# Substitutions in a minibinder against an HflX domain protein

The target was a GTPase HflX N-terminal domain-containing protein from Bacteroidota, possibly a single domain of it.

Target sequence: MKSLTGYKIIISGLVSYKIDLEEYLPSIKKRITELGGEIVGQHIQRRGVSRSRKLGGSKDLNKPLSTETYISSGKVDELKEMVKQFDCDIVVFINDLTKSQINNLEKLTNTKVEIFQGQQE

Starting binder, 92 residues: SLEEELARSLAVLREAYEEVVSAQTPERRRRSAGRMIRVVAHAFTKFGAEEEFPENARRIEAARKSPGYKELITGLYEEIAAILRRGAARLQ

Backbone model:
């Protein structure tokens, strides 16, 4: 992941309810800050167990909630508002996204979207 | 090394400027200009005046004696100055 110096960043993604965010996110936030980014918001959708037969896809807590945007459409709307409210330059997404999903999220939120990869060098 | 950090900062400044120049909408240009200002500010917090950033002084003092550091810091300031002069010319 290249330098994030000067960027105002929202961290976004989909995380199982079984994962303790207080244990999971700090290393990601530390890495973003080490790359120079300013974290201005956090937008994590929590994935719970489905109670409806129409939500059968939620039996696999590691799969996206949407093929188009990974997170649900309602959460994309929330993210769009946060991008505007916090004057976000880039959304750093913690899940692997397809190229199509990145393009869709960028269009819908009107900001740049990148996948968190951690710095190897 | 501080020299490597400075080289990366110069590269980031150049990248930030290119984002401003290539911005296709007023909103994208405003965001990119804001980022570029923050990149300049970040450079000053890392390599800037000793008075405001005393914890940097020891790191910088030794590095200032190196010809490599001197060339890089001069280049950074020259690039910042060039960007500002181009901006000032547009206001005339």
């Amino acid at each position: 992941m290249k330098s994030l110096t000067g960027y105002k960043i929202i961290i976004s993604g989909l995380v199982s309810y079984k994962i303790d965010l207080e244990e999971y996110l700090p290393s990601i936030k530390k890495r973003i800050t080490e790359l120079g980014g300013e974290i201005v918001g956090q937008h994590i959708q929590r994935r719970g167990v489905s109670r409806s037969r129409k939500l059968g896809g939620s039996k696999d807590l590691n799969k996206p909630l949407s093929t188009e945007t990974y997170i649900s459409s309602g959460k994309v709307d929330e993210l769009k508002e946060m991008v505007k409210q916090f004057d976000c330059d880039i959304v750093v997404f913690i899940n692997d996204l397809t190229k199509s999903q990145i393009n869709n999220l960028e269009k819908l939120t009107n900001t740049k979207v990148e996948i968190f990869q951690g710095q190897q060098e | 090394s501080l020299e490597e950090e400075l080289a990366r900062s110069l590269a980031v400044l150049r990248e930030a400027y290119e984002e401003v120049v290539s911005a296709q909408t007023p909103e994208r240009r405003r965001r990119s200009a804001g980022r570029m200002i923050r990149v300049v500010a970040h450079a000053f917090t890392k390599f800037g005046a000793e008075e405001e950033f005393p914890e940097n002084a020891r790191r910088i003092e030794a590095a200032r004696k190196s010809p490599g550091y001197k060339e890089l810091i001069t280049g950074l300031y020259e690039e910042i100055a060039a960007i500002l002069r181009r901006g000032a010319a547009r206001l005339q």

The site lay mainly on target loops, around Lys2 to Lys8, the acidic Asp87 and Asp89, and Asn110. All structures and binding outcomes described here were computed, not measured.

On the binder's first helix, Glu15 formed a salt bridge with target Lys2, and Glu19 hydrogen-bonded to target Tyr7. On its second, Arg30 and Arg38 paired with target Asp87 and Asp89, respectively. Binder Arg31, Arg35 and Arg38 hydrogen-bonded to target backbone, while Val39 and His42 rested against target Thr5.

Each mutant was made from, and compared with, the current lead, meaning the best design so far. Residues below are the binder's unless marked as the target's.

## The supporting helices

Ala49 to Val made predicted binding much stronger. Neither residue, on the third helix, held a target contact, so the contacts did not explain the gain; the larger, branched valine may have improved packing within the binder. This mutant became the current lead.

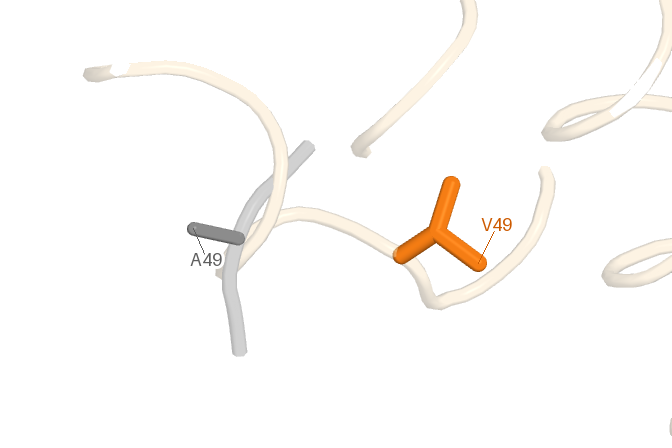
Binder Ala49 to Val, overlaid in the new pose, with the old side chain gray and the new orange; target residues, blue when drawn, are out of range. Only one of the repeated predictions is pictured each time, with dashes for its possible hydrogen bonds; some don't hold up in repeat predictions, and the text doesn't count them.

Pro26 to Asp, Glu51 to Asp, Glu52 to Arg and Glu78 to Lys left computed binding about the same. None of these positions engaged the target before or after, which may be why even charge reversals were tolerated. The substitutions were not kept.

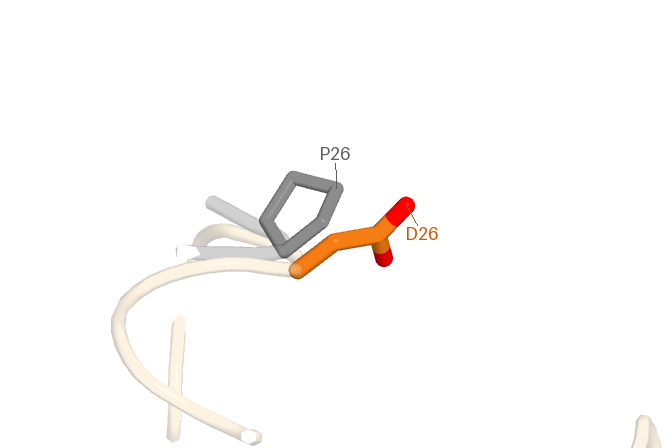
Binder Pro26 to Asp, with no target residue near enough to draw.

## Around target Tyr7 and Asn110

With Glu3 to Leu, Ser9 to Asp, Tyr17 to Arg and Arg28 to Trp, predicted affinity rose. Arg28 had hydrogen-bonded to target Asn110, whereas the broad tryptophan ring lay across target Glu106, Asn110, Thr111 and Lys112. Thr25 gained a hydrogen bond to target Asn110 and Arg31 settled against target Asp87, although Val39 eased off target Thr5. As the only substituted residue in contact, Trp28 was a plausible cause, but it was not tested alone. All four substitutions were carried forward.

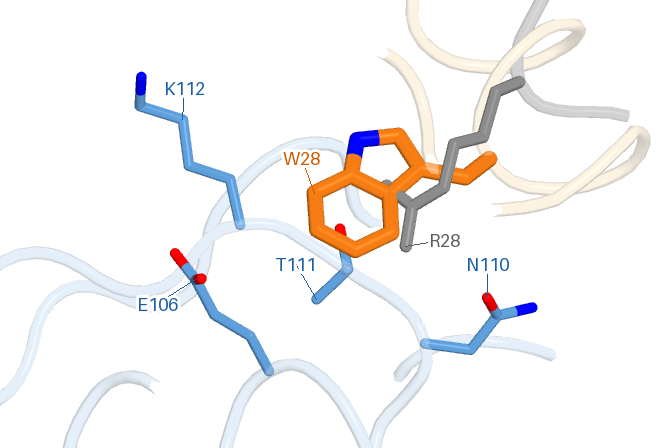
Binder Arg28 to Trp, with target Glu106, Asn110, Thr111 and Lys112.

Glu19 to Phe, Trp28 to Arg, Val49 to Ala and Glu51 to Asp gave a large predicted loss. Phenylalanine only grazed target Tyr7, lacking glutamate's hydrogen bond there and its salt bridge to target Lys112. Arg28 covered less of the target than tryptophan had. Glu15 and Thr25 also lost their contacts, though Arg31 gained a salt bridge to target Asp87. Undoing the favorable Val49 probably contributed too.

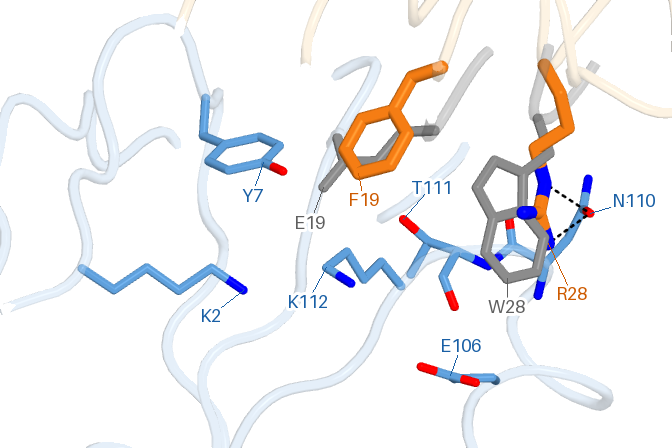
Binder Trp28 to Arg and Glu19 to Phe, with target residues including Tyr7, Asn110 and Lys112.

The mutant carrying Thr45 to Lys, Glu71 to Arg and Thr74 to Asp ranked worse. Old and new side chains alike made no lasting contact with the target, leaving the decline unexplained.

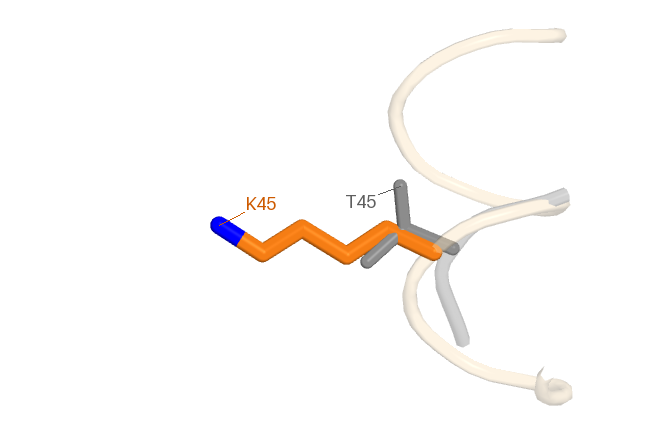
Binder Thr45 to Lys, with no target residue in range.

After Glu19 to Ser, Trp28 to Arg and Glu55 to Ser, computed binding went down. The short serine at 19 reached neither target Tyr7 nor Lys112, and Arg28 held only target Asn110, which Thr25 released. Val39 returned to target Thr5, and position 55 stayed out of contact. Keeping Val49 may have helped make this loss smaller than that of the earlier Arg28 mutant.

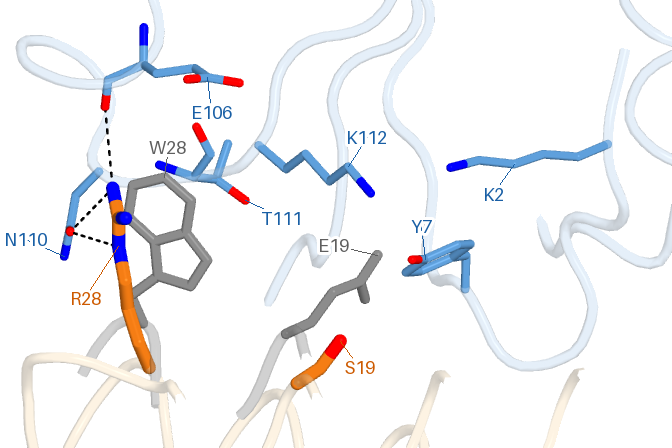
Binder Trp28 to Arg and Glu19 to Ser, with target residues including Tyr7, Asn110 and Lys112.

## The arginine face and its neighbors

Val12 to Ile, Glu19 to Asp, Arg31 to Lys and Arg38 to Tyr made predicted binding much weaker, and the binder could not be placed reliably. In the current lead, Arg31 hydrogen-bonded to the backbone of target Cys88 and Asn110, and Arg38 paired with target Asp89. Lysine keeps the charge but lacks arginine's forked hydrogen-bonding group, and tyrosine is neutral, so both anchors may have suffered.

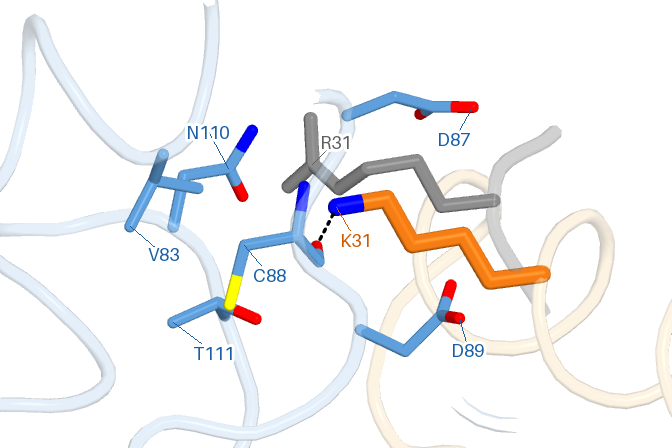
Binder Arg31 to Lys, with target residues including Asp87, Cys88 and Asn110.

For Glu27 to Leu, Arg30 to Val, Arg35 to Asp and Arg38 to His, predicted affinity fell sharply. No dependable binding geometry emerged. The mutant lacked the arginines that had paired with target Asp87 and Asp89, and aspartate could not donate Arg35's hydrogen bond to the backbone of target Thr5. Losing so much positive charge beside an acidic loop was a likely cause.

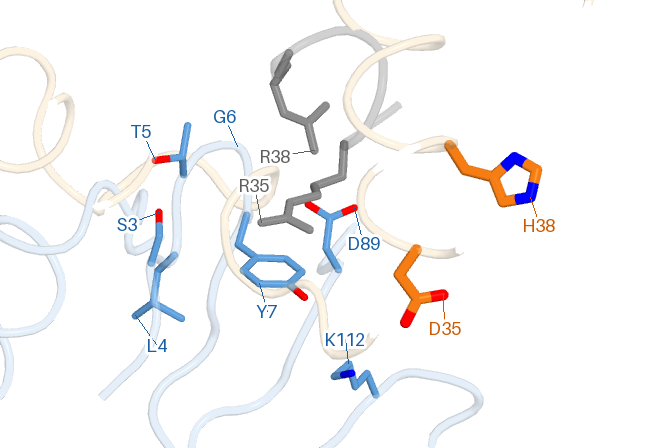
Binder Arg35 to Asp and Arg38 to His, laid onto the earlier pose, with target residues including Thr5, Gly6 and Asp89.

Glu19 to Arg, Arg30 to Pro and Arg35 to His ranked far worse, with the binder's placement uncertain. Judging from the old contacts, Arg19 would have faced a like charge in target Lys112, and histidine may have fallen short of the target backbone. Proline removed a partner of target Asp87 and could also have distorted the second helix.

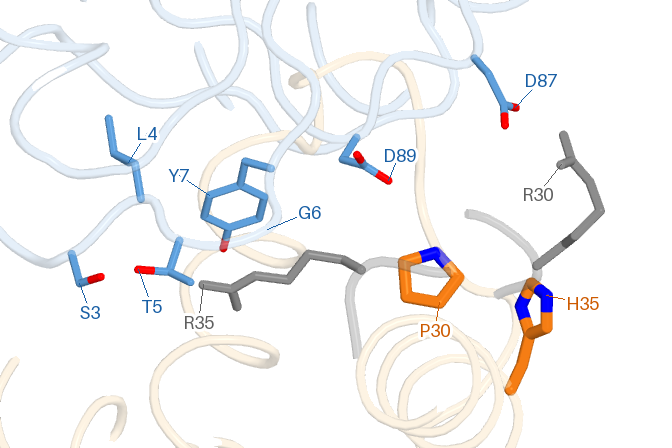
Binder Arg35 to His and Arg30 to Pro, laid onto the earlier pose, with target residues including Thr5, Tyr7 and Asp87.

Combining Arg30 to Gly, Ser32 to His and Val39 to Met brought a large predicted loss and no trustworthy complex. Glycine gave up the salt bridge to target Asp87 and tends to loosen helices. Ser32 had only brushed target Asp89, as Val39 had target Thr5 and Gly6, so larger residues may have crowded those loops.

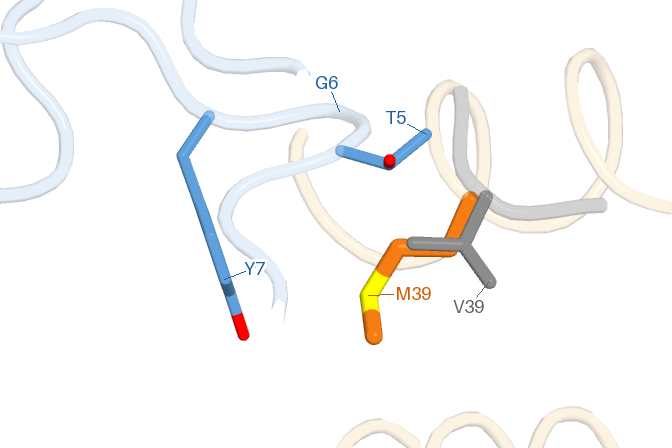
Binder Val39 to Met, with target Thr5, Gly6 and Tyr7.

Glu15 to Gln, Glu19 to Asp and Trp28 to Glu sent computed binding down steeply. Neutral Gln15 lost the salt bridge to target Lys2. Asp19 kept its charge but lost target Lys112 and scarcely reached target Tyr7, suggesting that length mattered here. Glu28 replaced none of the tryptophan's packing, and Thr25 let go of target Asn110, although Val39 regained target Thr5.

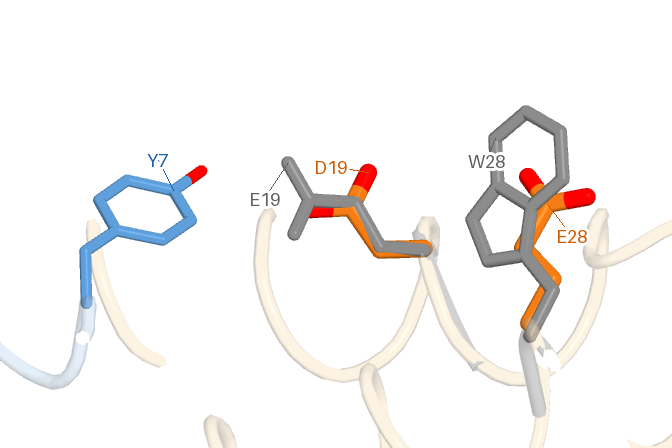
Binder Trp28 to Glu and Glu19 to Asp, overlaid in the new pose, with target Tyr7.

With Arg31 to Met, Arg38 to His and His42 to Phe, predicted binding was much weaker, and the new contacts could not be assigned. Methionine cannot supply Arg31's hydrogen bonds to the target backbone. Histidine, shorter and mostly neutral, probably could not link target Gly6 and Asp89 as Arg38 had. Any effect of replacing His42, against target Thr5, could not be separated out.

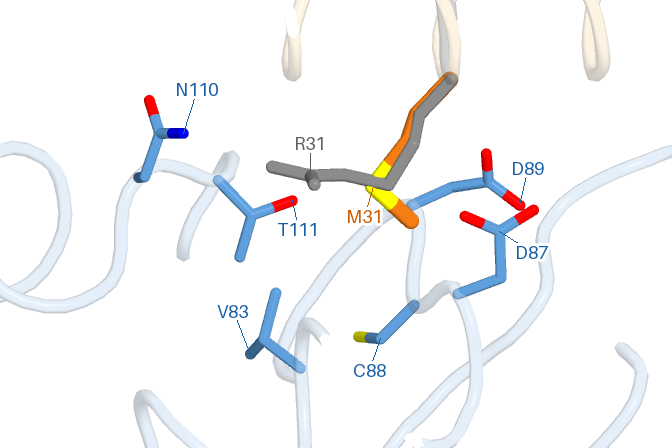
Binder Arg31 to Met, laid onto the earlier pose, with target residues including Asp87, Cys88 and Asn110.

Val12 to Arg, Thr25 to His, Trp28 to Leu and Arg31 to His ranked far worse and yielded no convincing bound arrangement. Thr25, Trp28 and Arg31 had all converged on target Asn110, so replacing them together may have dismantled the grip on that loop. Val12 had made only glancing contact with target Ser3 and Thr5.

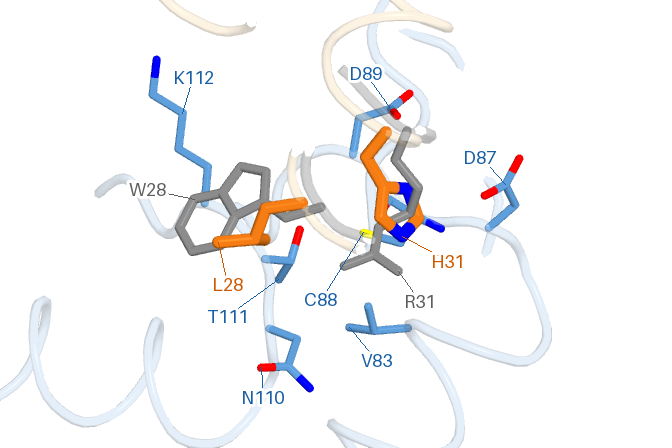
Binder Arg31 to His and Trp28 to Leu, with target residues including Cys88, Asn110 and Lys112.

Following Glu19 to Met, Arg35 to Gly and Arg38 to Glu, predicted affinity fell a long way, and the binder's position was unresolved. Methionine could not pair with target Lys112, and glycine had no side chain to lay along target Gly6 and Tyr7. Glu38 might have relieved the like-charge approach to target Lys8, but would have turned attraction to target Asp89 into repulsion.

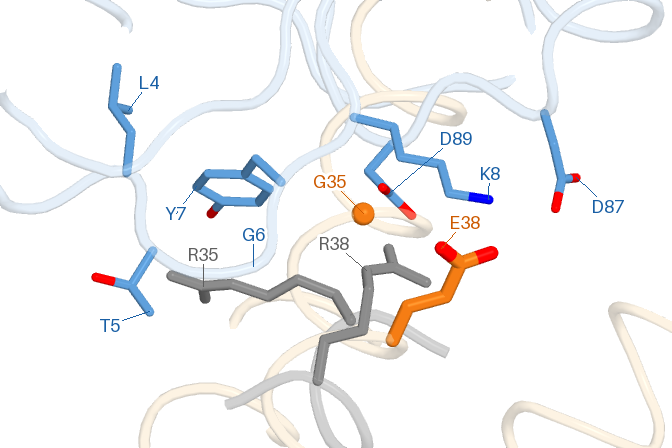
Binder Arg38 to Glu and Arg35 to Gly, laid onto the earlier pose, with target residues including Gly6, Lys8 and Asp89.

## The contact face and the bundle behind it

Glu52 to Leu, Arg64 to Glu and Glu71 to Arg produced a predicted gain. These positions on the third and fourth helices had no persistent target contact before or after, so any effect was presumably indirect. Arg71 had also appeared in a mutant that ranked worse and could not be credited alone. All three substitutions entered the current lead.

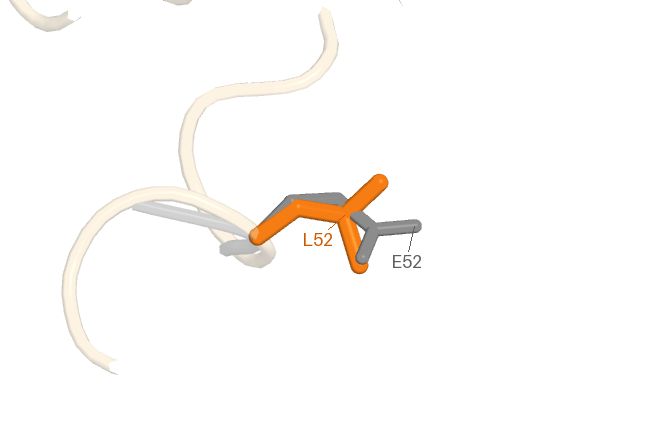
Binder Glu52 to Leu, with no target residue near enough to draw.

Met36 to Leu made predicted binding much weaker. Neither residue engaged the target, so the contacts offered no explanation. Position 36 adjoins Arg35 on the second helix, and branched leucine may have fitted the bundle less well than flexible methionine.

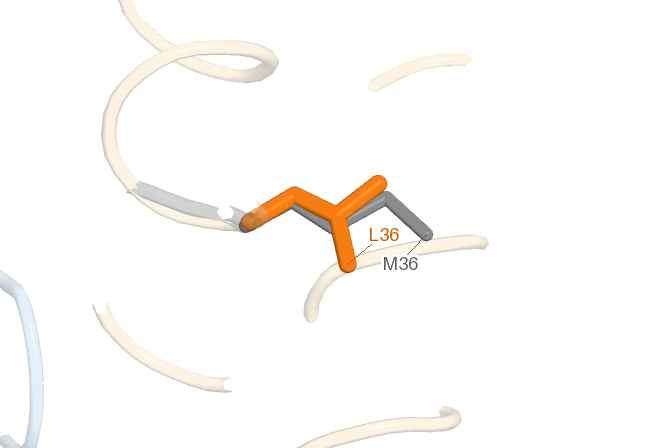
Binder Met36 to Leu, with no target residue in range.

With Val12 to His, Glu19 to Asp and Arg35 to Gln, computed binding went far down, leaving no reliable model of the complex. Aspartate may again have been too short for target Tyr7 and Lys112. Glutamine can donate hydrogen bonds, but lacks the reach and charge that Arg35 had brought to target Thr5 through Tyr7.

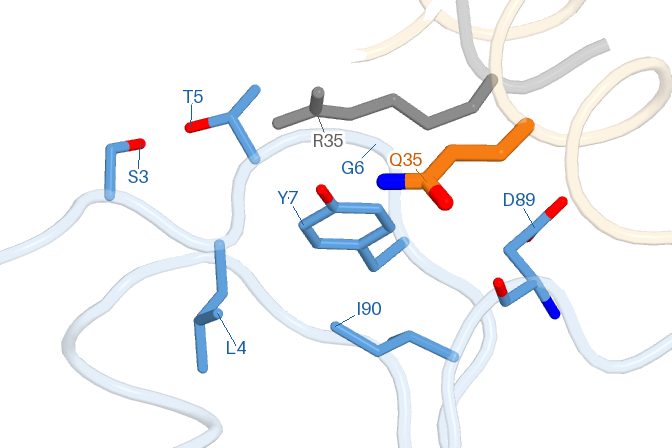
Binder Arg35 to Gln, laid onto the earlier pose, with target residues including Thr5, Gly6 and Tyr7.

Trp28 to Arg, Pro54 to Glu, Asn56 to Ile and Gly75 to Ala resulted in a large predicted loss. Arg28 hydrogen-bonded to target Asn110 and the backbone of target Glu106, but the packing against target Glu106 and Lys112 disappeared, as did Thr25's hold on target Asn110. This fitted a preference for tryptophan, although the other substitutions, all outside the interface, could have disturbed the fold.

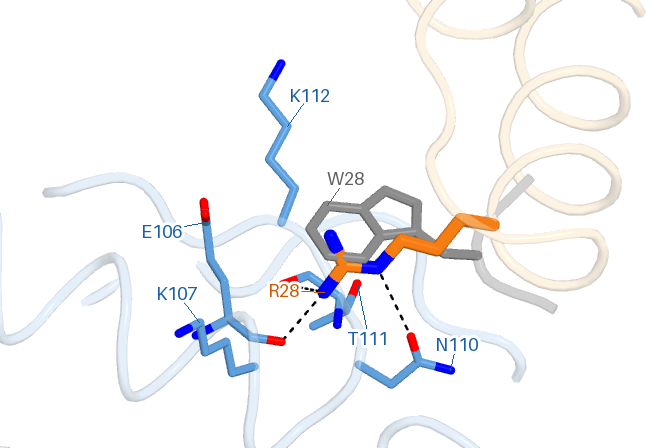
Binder Trp28 to Arg, with target Glu106, Lys107, Asn110, Thr111 and Lys112.

## The whole interface

The best design combined Glu3 to Leu, Ser9 to Asp, Tyr17 to Arg, Arg28 to Trp, Ala49 to Val, Glu52 to Leu, Arg64 to Glu and Glu71 to Arg. It ranked far better than the start, and its interface was predicted with confidence.

Final sequence: SLLEELARDLAVLREAREEVVSAQTPEWRRRSAGRMIRVVAHAFTKFGVEELFPENARRIEAAEKSPGYKRLITGLYEEIAAILRRGAARLQ

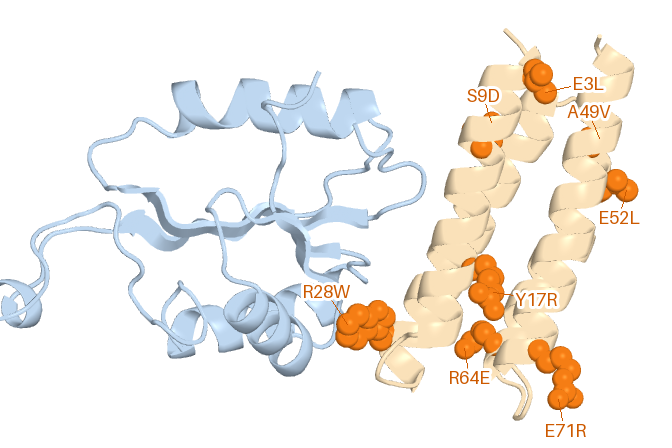
The final complex, with the target pale blue, the binder pale orange and side chains that differ from the start as orange spheres.

The predictions favored arginines at binder positions 30, 31, 35 and 38, long cationic side chains suited to target Asp87, Asp89 and exposed loop backbone. Every mutant that altered any of them ranked far worse, though none was changed alone. Also favored were a broad aromatic Trp28 with Thr25 beside target Asn110, and glutamates at 15 and 19 reaching target Lys2, Tyr7 and Lys112.

Away from the contacts, Val49 over alanine and Met36 over leucine were the only preferences isolated by single substitutions, and both were large. The predictions argued against shortening or neutralizing the arginines and glutamates of the contact face, reversing their charges, trading Trp28 for arginine, leucine or glutamate, and putting glycine or proline in the middle of the second helix.